Biochemist: The target is metazoan BolA: MAAETELELEIKKKLTDQLEPTHIELKDISGGCGKSFEVLIVSEKFKDKPLLERHRLVNGILSEEIKLLHAFSQKTYTPEQWHKMNN

The starting antibody Fv, numbered sequentially along each chain, is: VH: EVQLVQSGAEVKKPGESLKISCKGSGYTFTSRIIGWVRQMPGKGLEWMGDILIRSGYPTYSEKFKVQVTISADKSISTAYLQWSSLKASDTAMYYCARAEFVSKRTYTIYFAYWGQGTLVTVSS VL: DIVMTQTPLSLSVTPGQPASISCRSSQSSLYSNGNKNLHWYLQKPGQSPQLLIYKVSSRASGVPDRFSGSGSGTDFTLKISRVEAEDVGVYYCSQQRGTRITFGQGTKVEIK

Predicted complex (target, then binder):
Amino acid sequence: MAAETELELEIKKKLTDQLEPTHIELKDISGGCGKSFEVLIVSEKFKDKPLLERHRLVNGILSEEIKLLHAFSQKTYTPEQWHKMNN
Amino acid sequence: EVQLVQSGAEVKKPGESLKISCKGSGYTFTSRIIGWVRQMPGKGLEWMGDILIRSGYPTYSEKFKVQVTISADKSISTAYLQWSSLKASDTAMYYCARAEFVSKRTYTIYFAYWGQGTLVTVSS
Amino acid sequence: DIVMTQTPLSLSVTPGQPASISCRSSQSSLYSNGNKNLHWYLQKPGQSPQLLIYKVSSRASGVPDRFSGSGSGTDFTLKISRVEAEDVGVYYCSQQRGTRITFGQGTKVEIK
Repeated sequence: MAAETELELEIKKKLTDQLEPTHIELKDISGGCGKSFEVLIVSEKFKDKPLLERHRLVNGILSEEIKLLHAFSQKTYTPEQWHKMNN
Repeated sequence: EVQLVQSGAEVKKPGESLKISCKGSGYTFTSRIIGWVRQMPGKGLEWMGDILIRSGYPTYSEKFKVQVTISADKSISTAYLQWSSLKASDTAMYYCARAEFVSKRTYTIYFAYWGQGTLVTVSS
Repeated sequence: DIVMTQTPLSLSVTPGQPASISCRSSQSSLYSNGNKNLHWYLQKPGQSPQLLIYKVSSRASGVPDRFSGSGSGTDFTLKISRVEAEDVGVYYCSQQRGTRITFGQGTKVEIK
């Protein structure tokens, strides 16, 4: 529990530092055996980037942390996309 | 009880290296964020950066990121601020401070507890 | 980075009178969740800074209710309803964008 909390905080800190998100969520999706996370990130830095480029950007920021995970998935939005989804 | 104890005052010459420390206690907080804040003589507060103690991941103000190194030793709950080559303009009071979260969702913080300060004087 | 501007930079107040300090940010925090990243610190003479108000309006432990914070968007205010001798010092606001934190330049409060 404490170790998982620290990895989550580190991931959020790195993503916040590099992407300046307006919204970020990190969800543990593991059944308790492996370390598996889904991240939801809303950032202006995704503007005009196709999904593959967004995912490469995130993976680059977290290149070392992803090595410690069993699975890692992403949901990436611009603030405009996020606003449309929540109205 | 949360306490932050900083290393003692330093008198240095330009070009010398220096590493000052900030040790935290009150052991319910071993996974915490320590910030460093500079106050030049007669001036205001400047955020220099902060660090997650347990992971060792630092962030820096743009102004300070090439001037200092922020690091941590989690085994003794200690954060460090380090210069490879001091300048006279580094003369200042340096505070460490422990953060609390406004929101973990956006990784936003405020500095709830402050160390006593370390006076660094750099003169030829 | 956000630039934080405090006004006034210096205040001389008769004991028992109110005081008001303004803090204005160069950018709205519209893209920050919660918009609660504005905090106030007090540095009494010869002391380290201490947390006074966090999240715009929440008083830190031990802070008397004569201190109140308010504001939104780019404009924030700290009020002291009745200034006392122990309130002397320099008041700083701070805000955060991303991981980066910026302090205002400070407001010195003195007793006349």

Every structure and binding effect discussed here is computed, not measured.

What does H:D50Q + H:Y57Q do in the heavy chain?

Structural biologist: Predicted binding is far weaker. In the starting CDR-H2, H:D50 forms a salt bridge with the target's K13, while H:Y57 lies against K13 and K14 and hydrogen-bonds to D17. Target residues are the ones without a prefix. The glutamines remove both a charge and an aromatic ring, and no reliable pose emerges, so the start remains the parent for the next round.

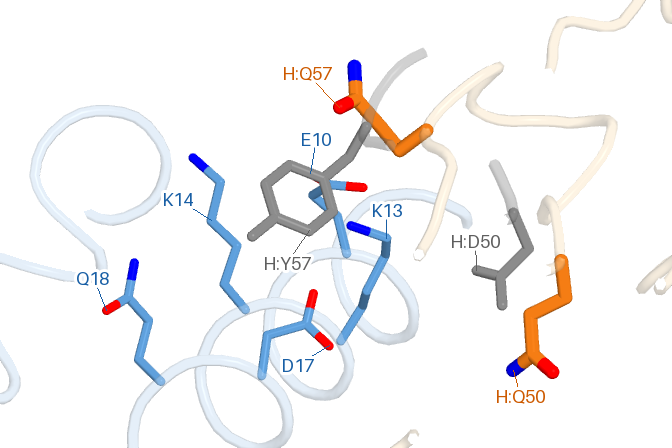
H:D50Q + H:Y57Q near K13, K14 and D17, with old side chains gray, new ones orange and target residues blue. Throughout, dashed lines are the polar contacts of just the one model drawn; only those that persist from model to model count as bonds in the text.

Biochemist: What about H:T59Q alone?

Structural biologist: It is predicted to be very damaging. H:T59, also in CDR-H2, hydrogen-bonds to K13. Glutamine can make hydrogen bonds too, but its longer reach may fit poorly here. The variant's placement is too uncertain to confirm that.

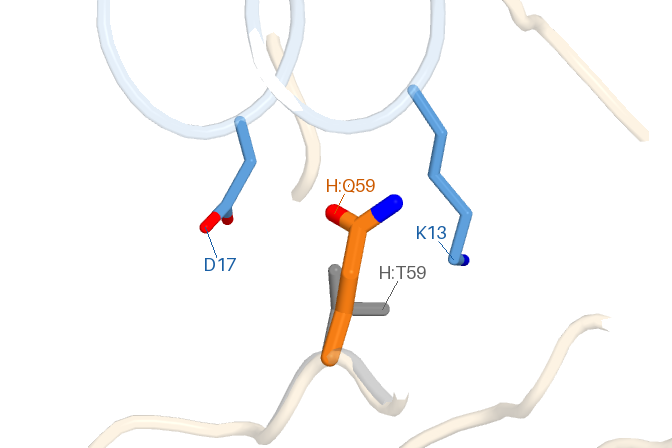
H:T59Q laid onto the parent's pose, beside K13 and D17.

Biochemist: And H:L52Q + H:R54K, in the same loop?

Structural biologist: Predicted affinity decreases sharply. H:L52 nestles against L9, E10 and K13 on the target helix, and H:R54 rests on E6. The variant has no dependable pose. A polar amide may be a poor substitute for leucine's hydrophobic surface, though either mutation could be responsible.

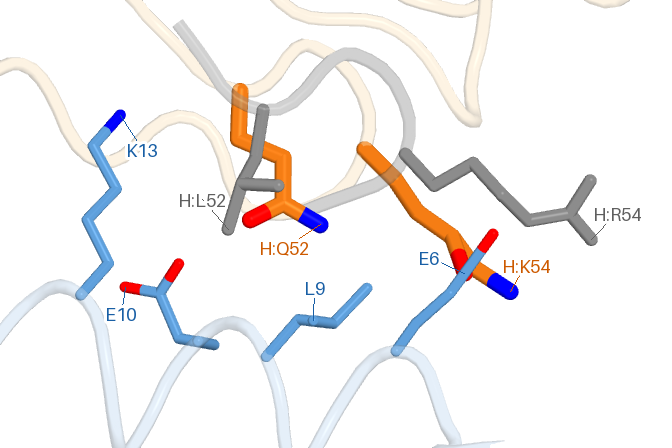
H:L52Q + H:R54K with E6, L9, E10 and K13.

Biochemist: How does H:S55M + H:T59Y fare?

Structural biologist: The pair is predicted to be very harmful. H:S55 only grazes E6 and E10, while H:T59 has its hydrogen bond to K13. Both replacements are much bulkier, so crowding is plausible, but there is no trustworthy complex to inspect.

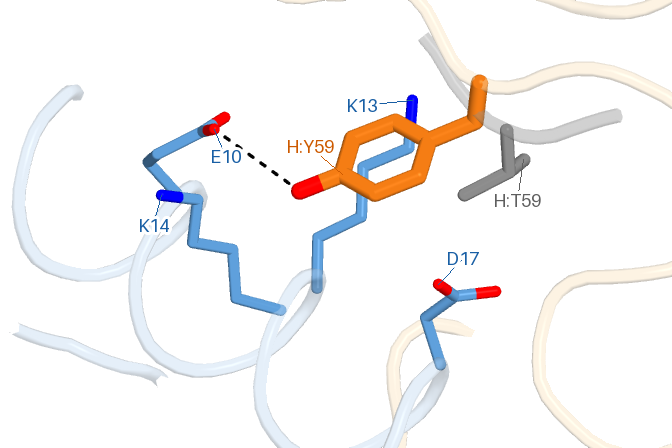
H:T59Y among E10, K13, K14 and D17.

Biochemist: What happens with H:Y107K + L:N33P, which involves the light chain too?

Structural biologist: Predicted binding is much weaker. H:Y107 in CDR-H3 covers K13 and T16, whereas L:N33 in CDR-L1 has no consistent target contact. Lysine would bring positive charge near K13, and proline could reshape its loop. Without a settled pose, both explanations are inferences.

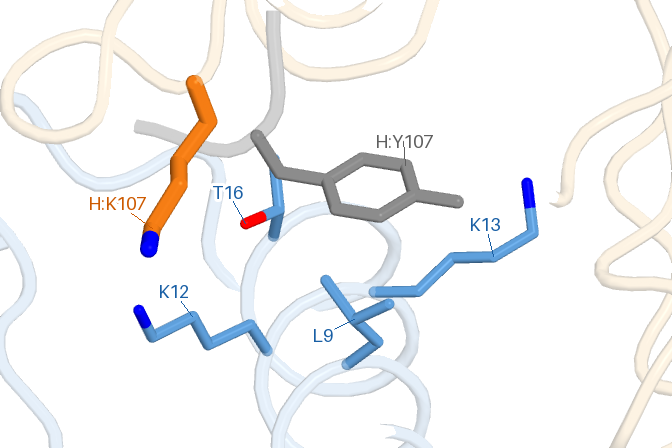
H:Y107K laid onto the parent's pose, near L9, K12, K13 and T16.

Biochemist: And H:R54Y by itself?

Structural biologist: Predicted affinity increases greatly. Tyrosine rests on E6 as arginine did, perhaps offering a flatter, more rigid surface. Elsewhere, H:S31 loses its hydrogen bond to E6, but H:R32 gains a salt bridge there. The H:D50 backbone now bonds to K13, and H:R105 pairs backbone to backbone with I24. This variant becomes the parent.

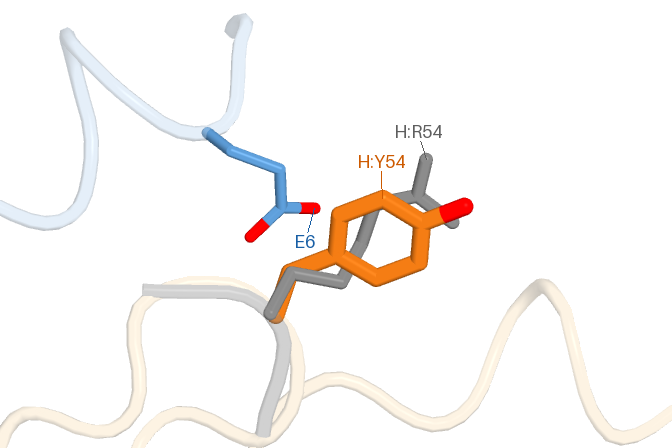
H:R54Y beside E6.

Biochemist: What does L:G98K + L:R100Q do in CDR-L3?

Structural biologist: It is predicted to be highly damaging. L:G98 brushes T16 and E20, and L:R100 forms a salt bridge with E20. Glutamine cannot keep that charge pair, and lysine may be too long for the glycine's space. The variant cannot be placed reliably.

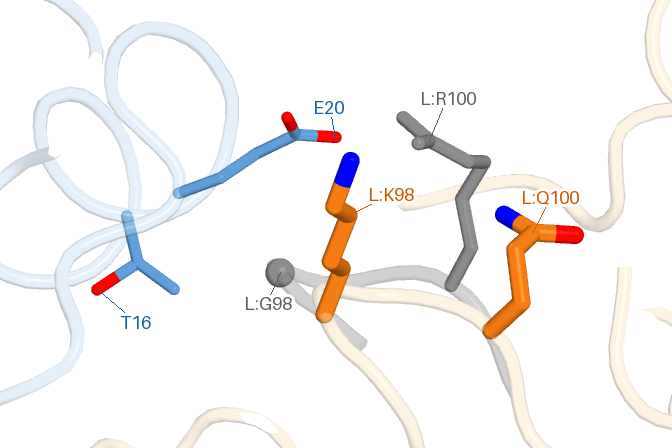
L:G98K + L:R100Q with T16 and E20.

Biochemist: How about H:R105G + L:S58N?

Structural biologist: That is predicted to be tolerated, with essentially no change. H:R105 contacts H23, bonds to the I24 backbone and forms a salt bridge with E25. Glycine instead makes a backbone hydrogen bond to K12, and new contacts, including H:S55 bonding to E10, may compensate. Neither residue at L:58 in CDR-L2 engages the target steadily. The parent stays.

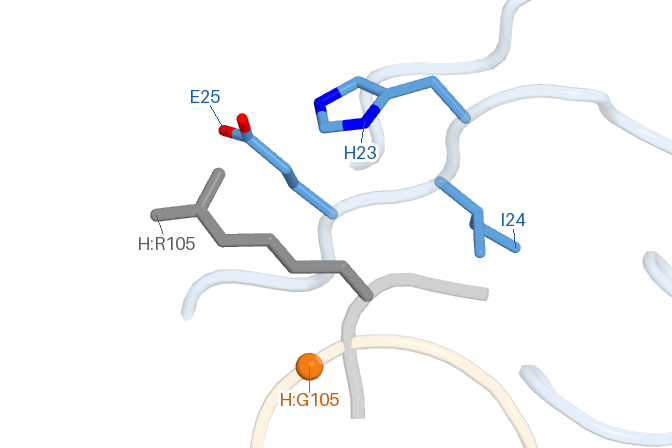
H:R105G alongside H23, I24 and E25.

Biochemist: And H:L52Q + H:Y57W?

Structural biologist: Predicted binding is far weaker. H:L52 and H:Y57 together cover L9, E10, K13 and K14, and their replacements yield no convincing pose. Both rounds containing H:L52Q fare badly, which suggests the leucine matters, but tryptophan's larger ring could also be at fault.

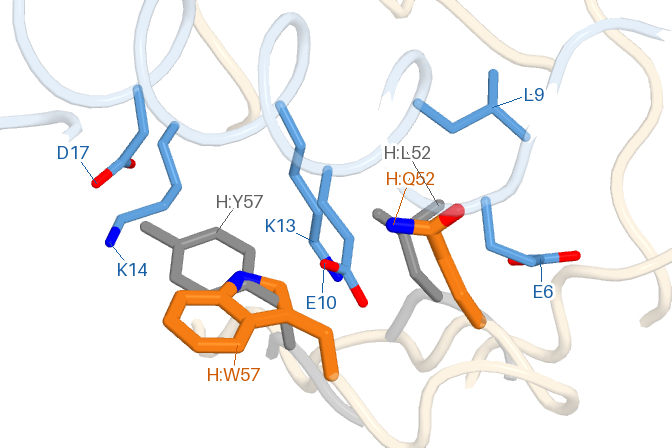
H:L52Q + H:Y57W near L9, E10, K13 and K14.

Biochemist: What comes of H:S55I + L:S32D?

Structural biologist: A large decrease in predicted affinity. In this parent, H:S55 sits against E10, and L:S32 shares a backbone hydrogen bond with T22. Branched isoleucine might crowd the helix, or aspartate might disturb CDR-L1, but the variant's geometry is unresolved.

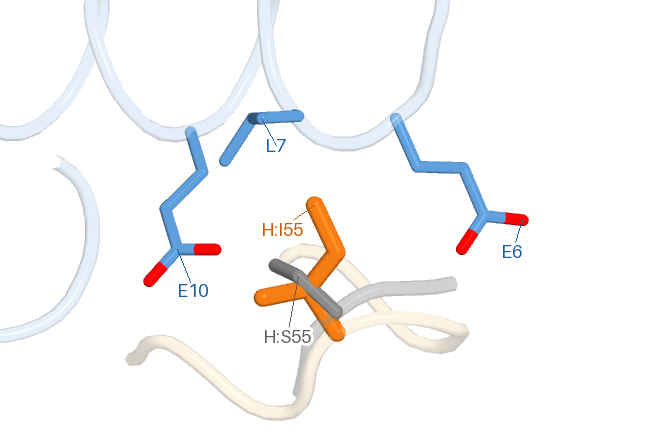
H:S55I near E6, L7 and E10.

Biochemist: What about H:P58E + H:K104S?

Structural biologist: It is predicted to be harmful. Position H:58 still skims K13, and H:104 keeps its backbone hydrogen bond to K12. Nearby, H:D50 and H:Y57 lose their backbone bonds to K13, while H:T59 gains a hydrogen bond to it. CDR-H2 may shift, but the contacts give no clear explanation.

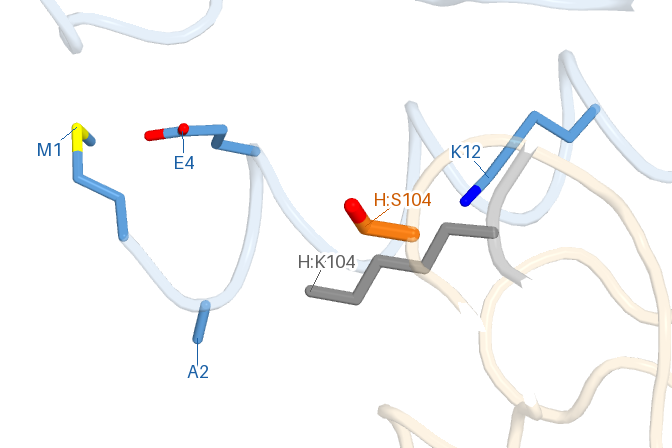
H:K104S with M1, A2, E4 and K12.

Biochemist: And the single mutation H:Y54S?

Structural biologist: Predicted binding is much weaker. Serine still touches E6, but the backbone bonds from H:D50 and H:Y57 to K13, and from H:R105 to I24, disappear. Since arginine and serine both reach E6 yet trail tyrosine, I infer that the ring helps seat the wider interface.

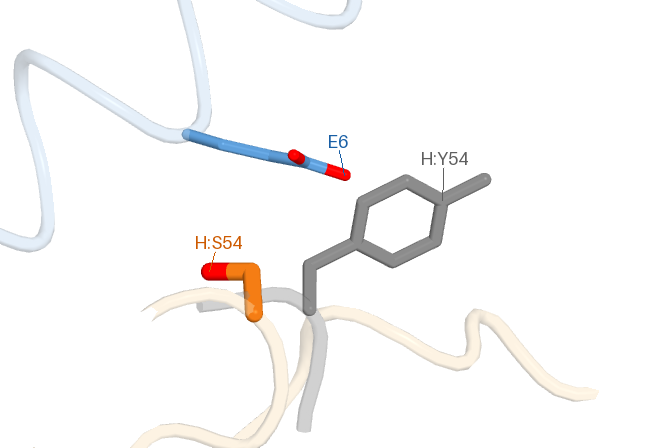
H:Y54S next to E6.

Biochemist: How does H:F101R + H:K104S fare in CDR-H3?

Structural biologist: It is predicted to be advantageous. Arginine keeps phenylalanine's contact with L9 and adds a salt bridge to E4, despite lying near the positive K12. H:S104 retains the backbone bond to K12, and H:R32 gains bonds to E4 and T5. Engaging E4 may explain the gain, although neither mutation is tested alone. Both enter the parent.

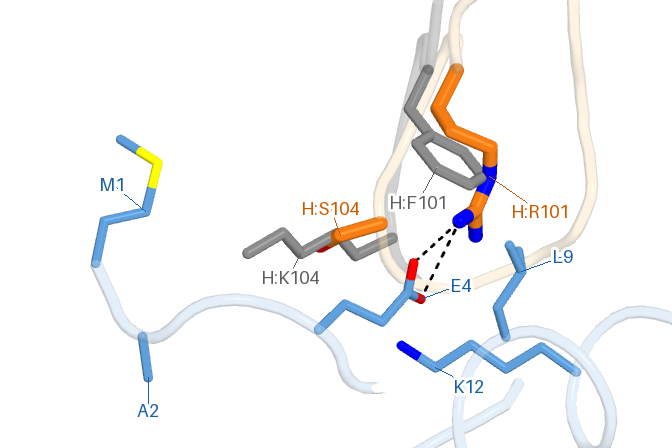
H:F101R + H:K104S near E4, L9 and K12.

Biochemist: What does H:T59L + H:Y107L do?

Structural biologist: Predicted affinity decreases steeply. H:T59 now lies against K13 and D17, while H:Y107 spans L9, K13 and T16. The leucines give no credible pose, suggesting that hydrophobicity alone cannot replace the original shape or polarity at one or both sites.

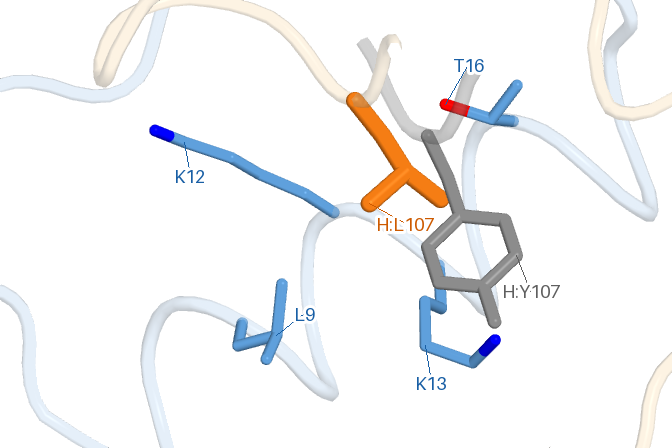
H:Y107L among L9, K12, K13 and T16.

Biochemist: And H:P58A + L:G98A?

Structural biologist: Predicted binding is stronger. L:A98 settles against E20, which glycine only brushed, while H:58 remains at the fringe of K13. L:Y31 gains contact with T22 and H:R105 with I24, although L:R97 loses a salt bridge to E20. The added methyl may fill a small gap, but replacing proline could contribute too. Both mutations carry forward.

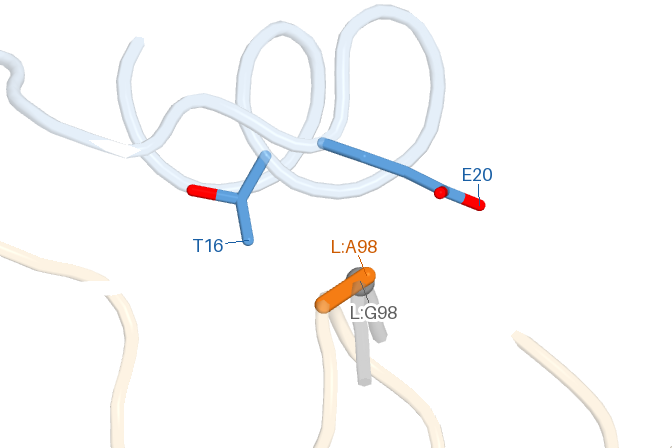
L:G98A beside T16 and E20.

Biochemist: What happens with H:Y54S + H:R101Q?

Structural biologist: The pair is predicted to be damaging. Serine touches and hydrogen-bonds to E6. Glutamine stays on L9 and hydrogen-bonds to E4 and K12. These new bonds apparently do not make up for losing the ring and the salt bridge to E4 together.

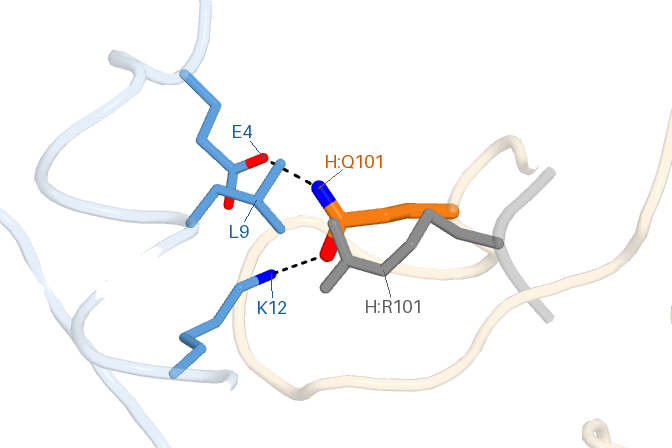
H:R101Q with E4, L9 and K12.

Biochemist: And H:R101Q + L:Y31Q?

Structural biologist: Predicted affinity decreases. H:Q101 again trades the salt bridge for hydrogen bonds to E4 and K12, this time also losing L9. L:Q31 only skims P21 and T22, whereas tyrosine leans on T22. Either loss could matter.

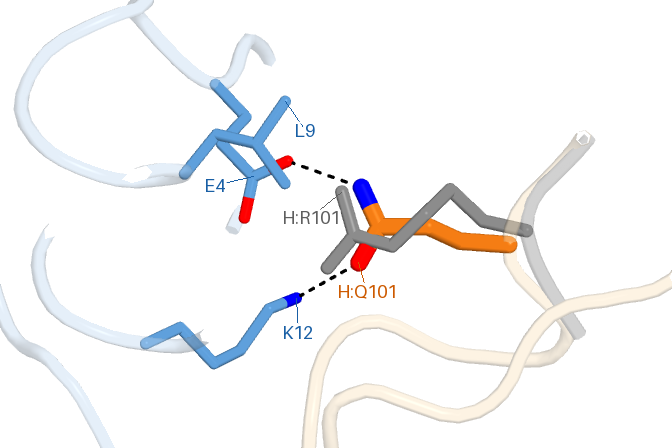
H:R101Q near E4, L9 and K12.

Biochemist: How about H:T59Q + L:L30Y?

Structural biologist: It is predicted to be very harmful. H:Q59 hydrogen-bonds to D17 but gives up K13. Position L:30 shifts its contact from E20 to T22, which L:Y31 loses. H:T59Q alone is strongly unfavorable in the starting design, so it is a likely contributor here.

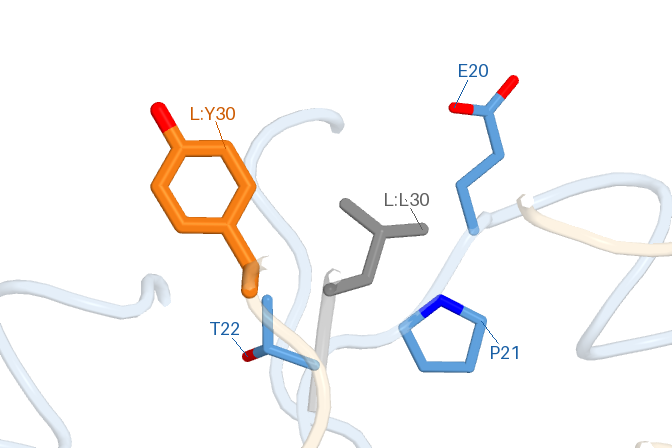
L:L30Y beside E20, P21 and T22.

Biochemist: Which design ranks highest overall?

Structural biologist: The one carrying H:R54Y + H:P58A + H:F101R + H:K104S + L:G98A, whose predicted binding is far stronger than the start's. Its sequence is: VH: EVQLVQSGAEVKKPGESLKISCKGSGYTFTSRIIGWVRQMPGKGLEWMGDILIYSGYATYSEKFKVQVTISADKSISTAYLQWSSLKASDTAMYYCARAERVSSRTYTIYFAYWGQGTLVTVSS VL: DIVMTQTPLSLSVTPGQPASISCRSSQSSLYSNGNKNLHWYLQKPGQSPQLLIYKVSSRASGVPDRFSGSGSGTDFTLKISRVEAEDVGVYYCSQQRATRITFGQGTKVEIK

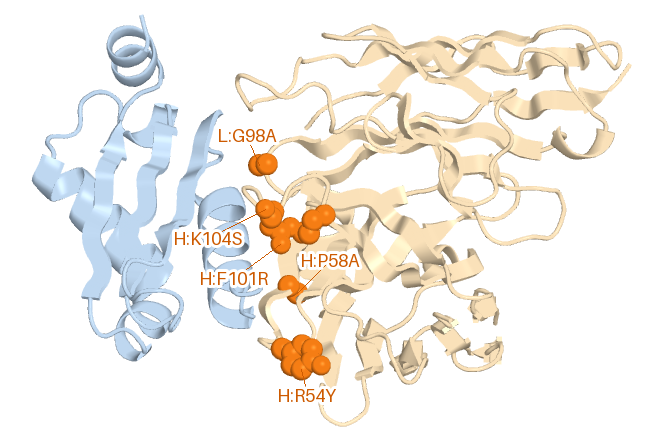
The whole final complex, with the target pale blue, the binder pale orange and side chains that differ from the start as orange spheres.

Biochemist: So what does this target want from a binder?

Structural biologist: The predictions favor close coverage of the helix from E6 to D17. Around K13, that means acidic H:D50, hydrophobic H:L52, aromatic H:Y57 and H:Y107, and compact H:T59, with small H:S55 beside E10. The clearest single preference is for tyrosine at H:54, against E6. At the edges, the favored design offers arginines at H:32 and H:101 to E4, alanine at L:98 to E20, and tyrosine at L:31 to T22. H:104 bonds through its backbone with either lysine or serine.

The predictions disfavor longer side chains at H:59 and serine or arginine at H:54. They also argue against bulk at H:55, or flexible polar residues in place of the leucine and tyrosines around K13. Outside H:54 and H:59, these preferences rest on paired mutations and are less certain.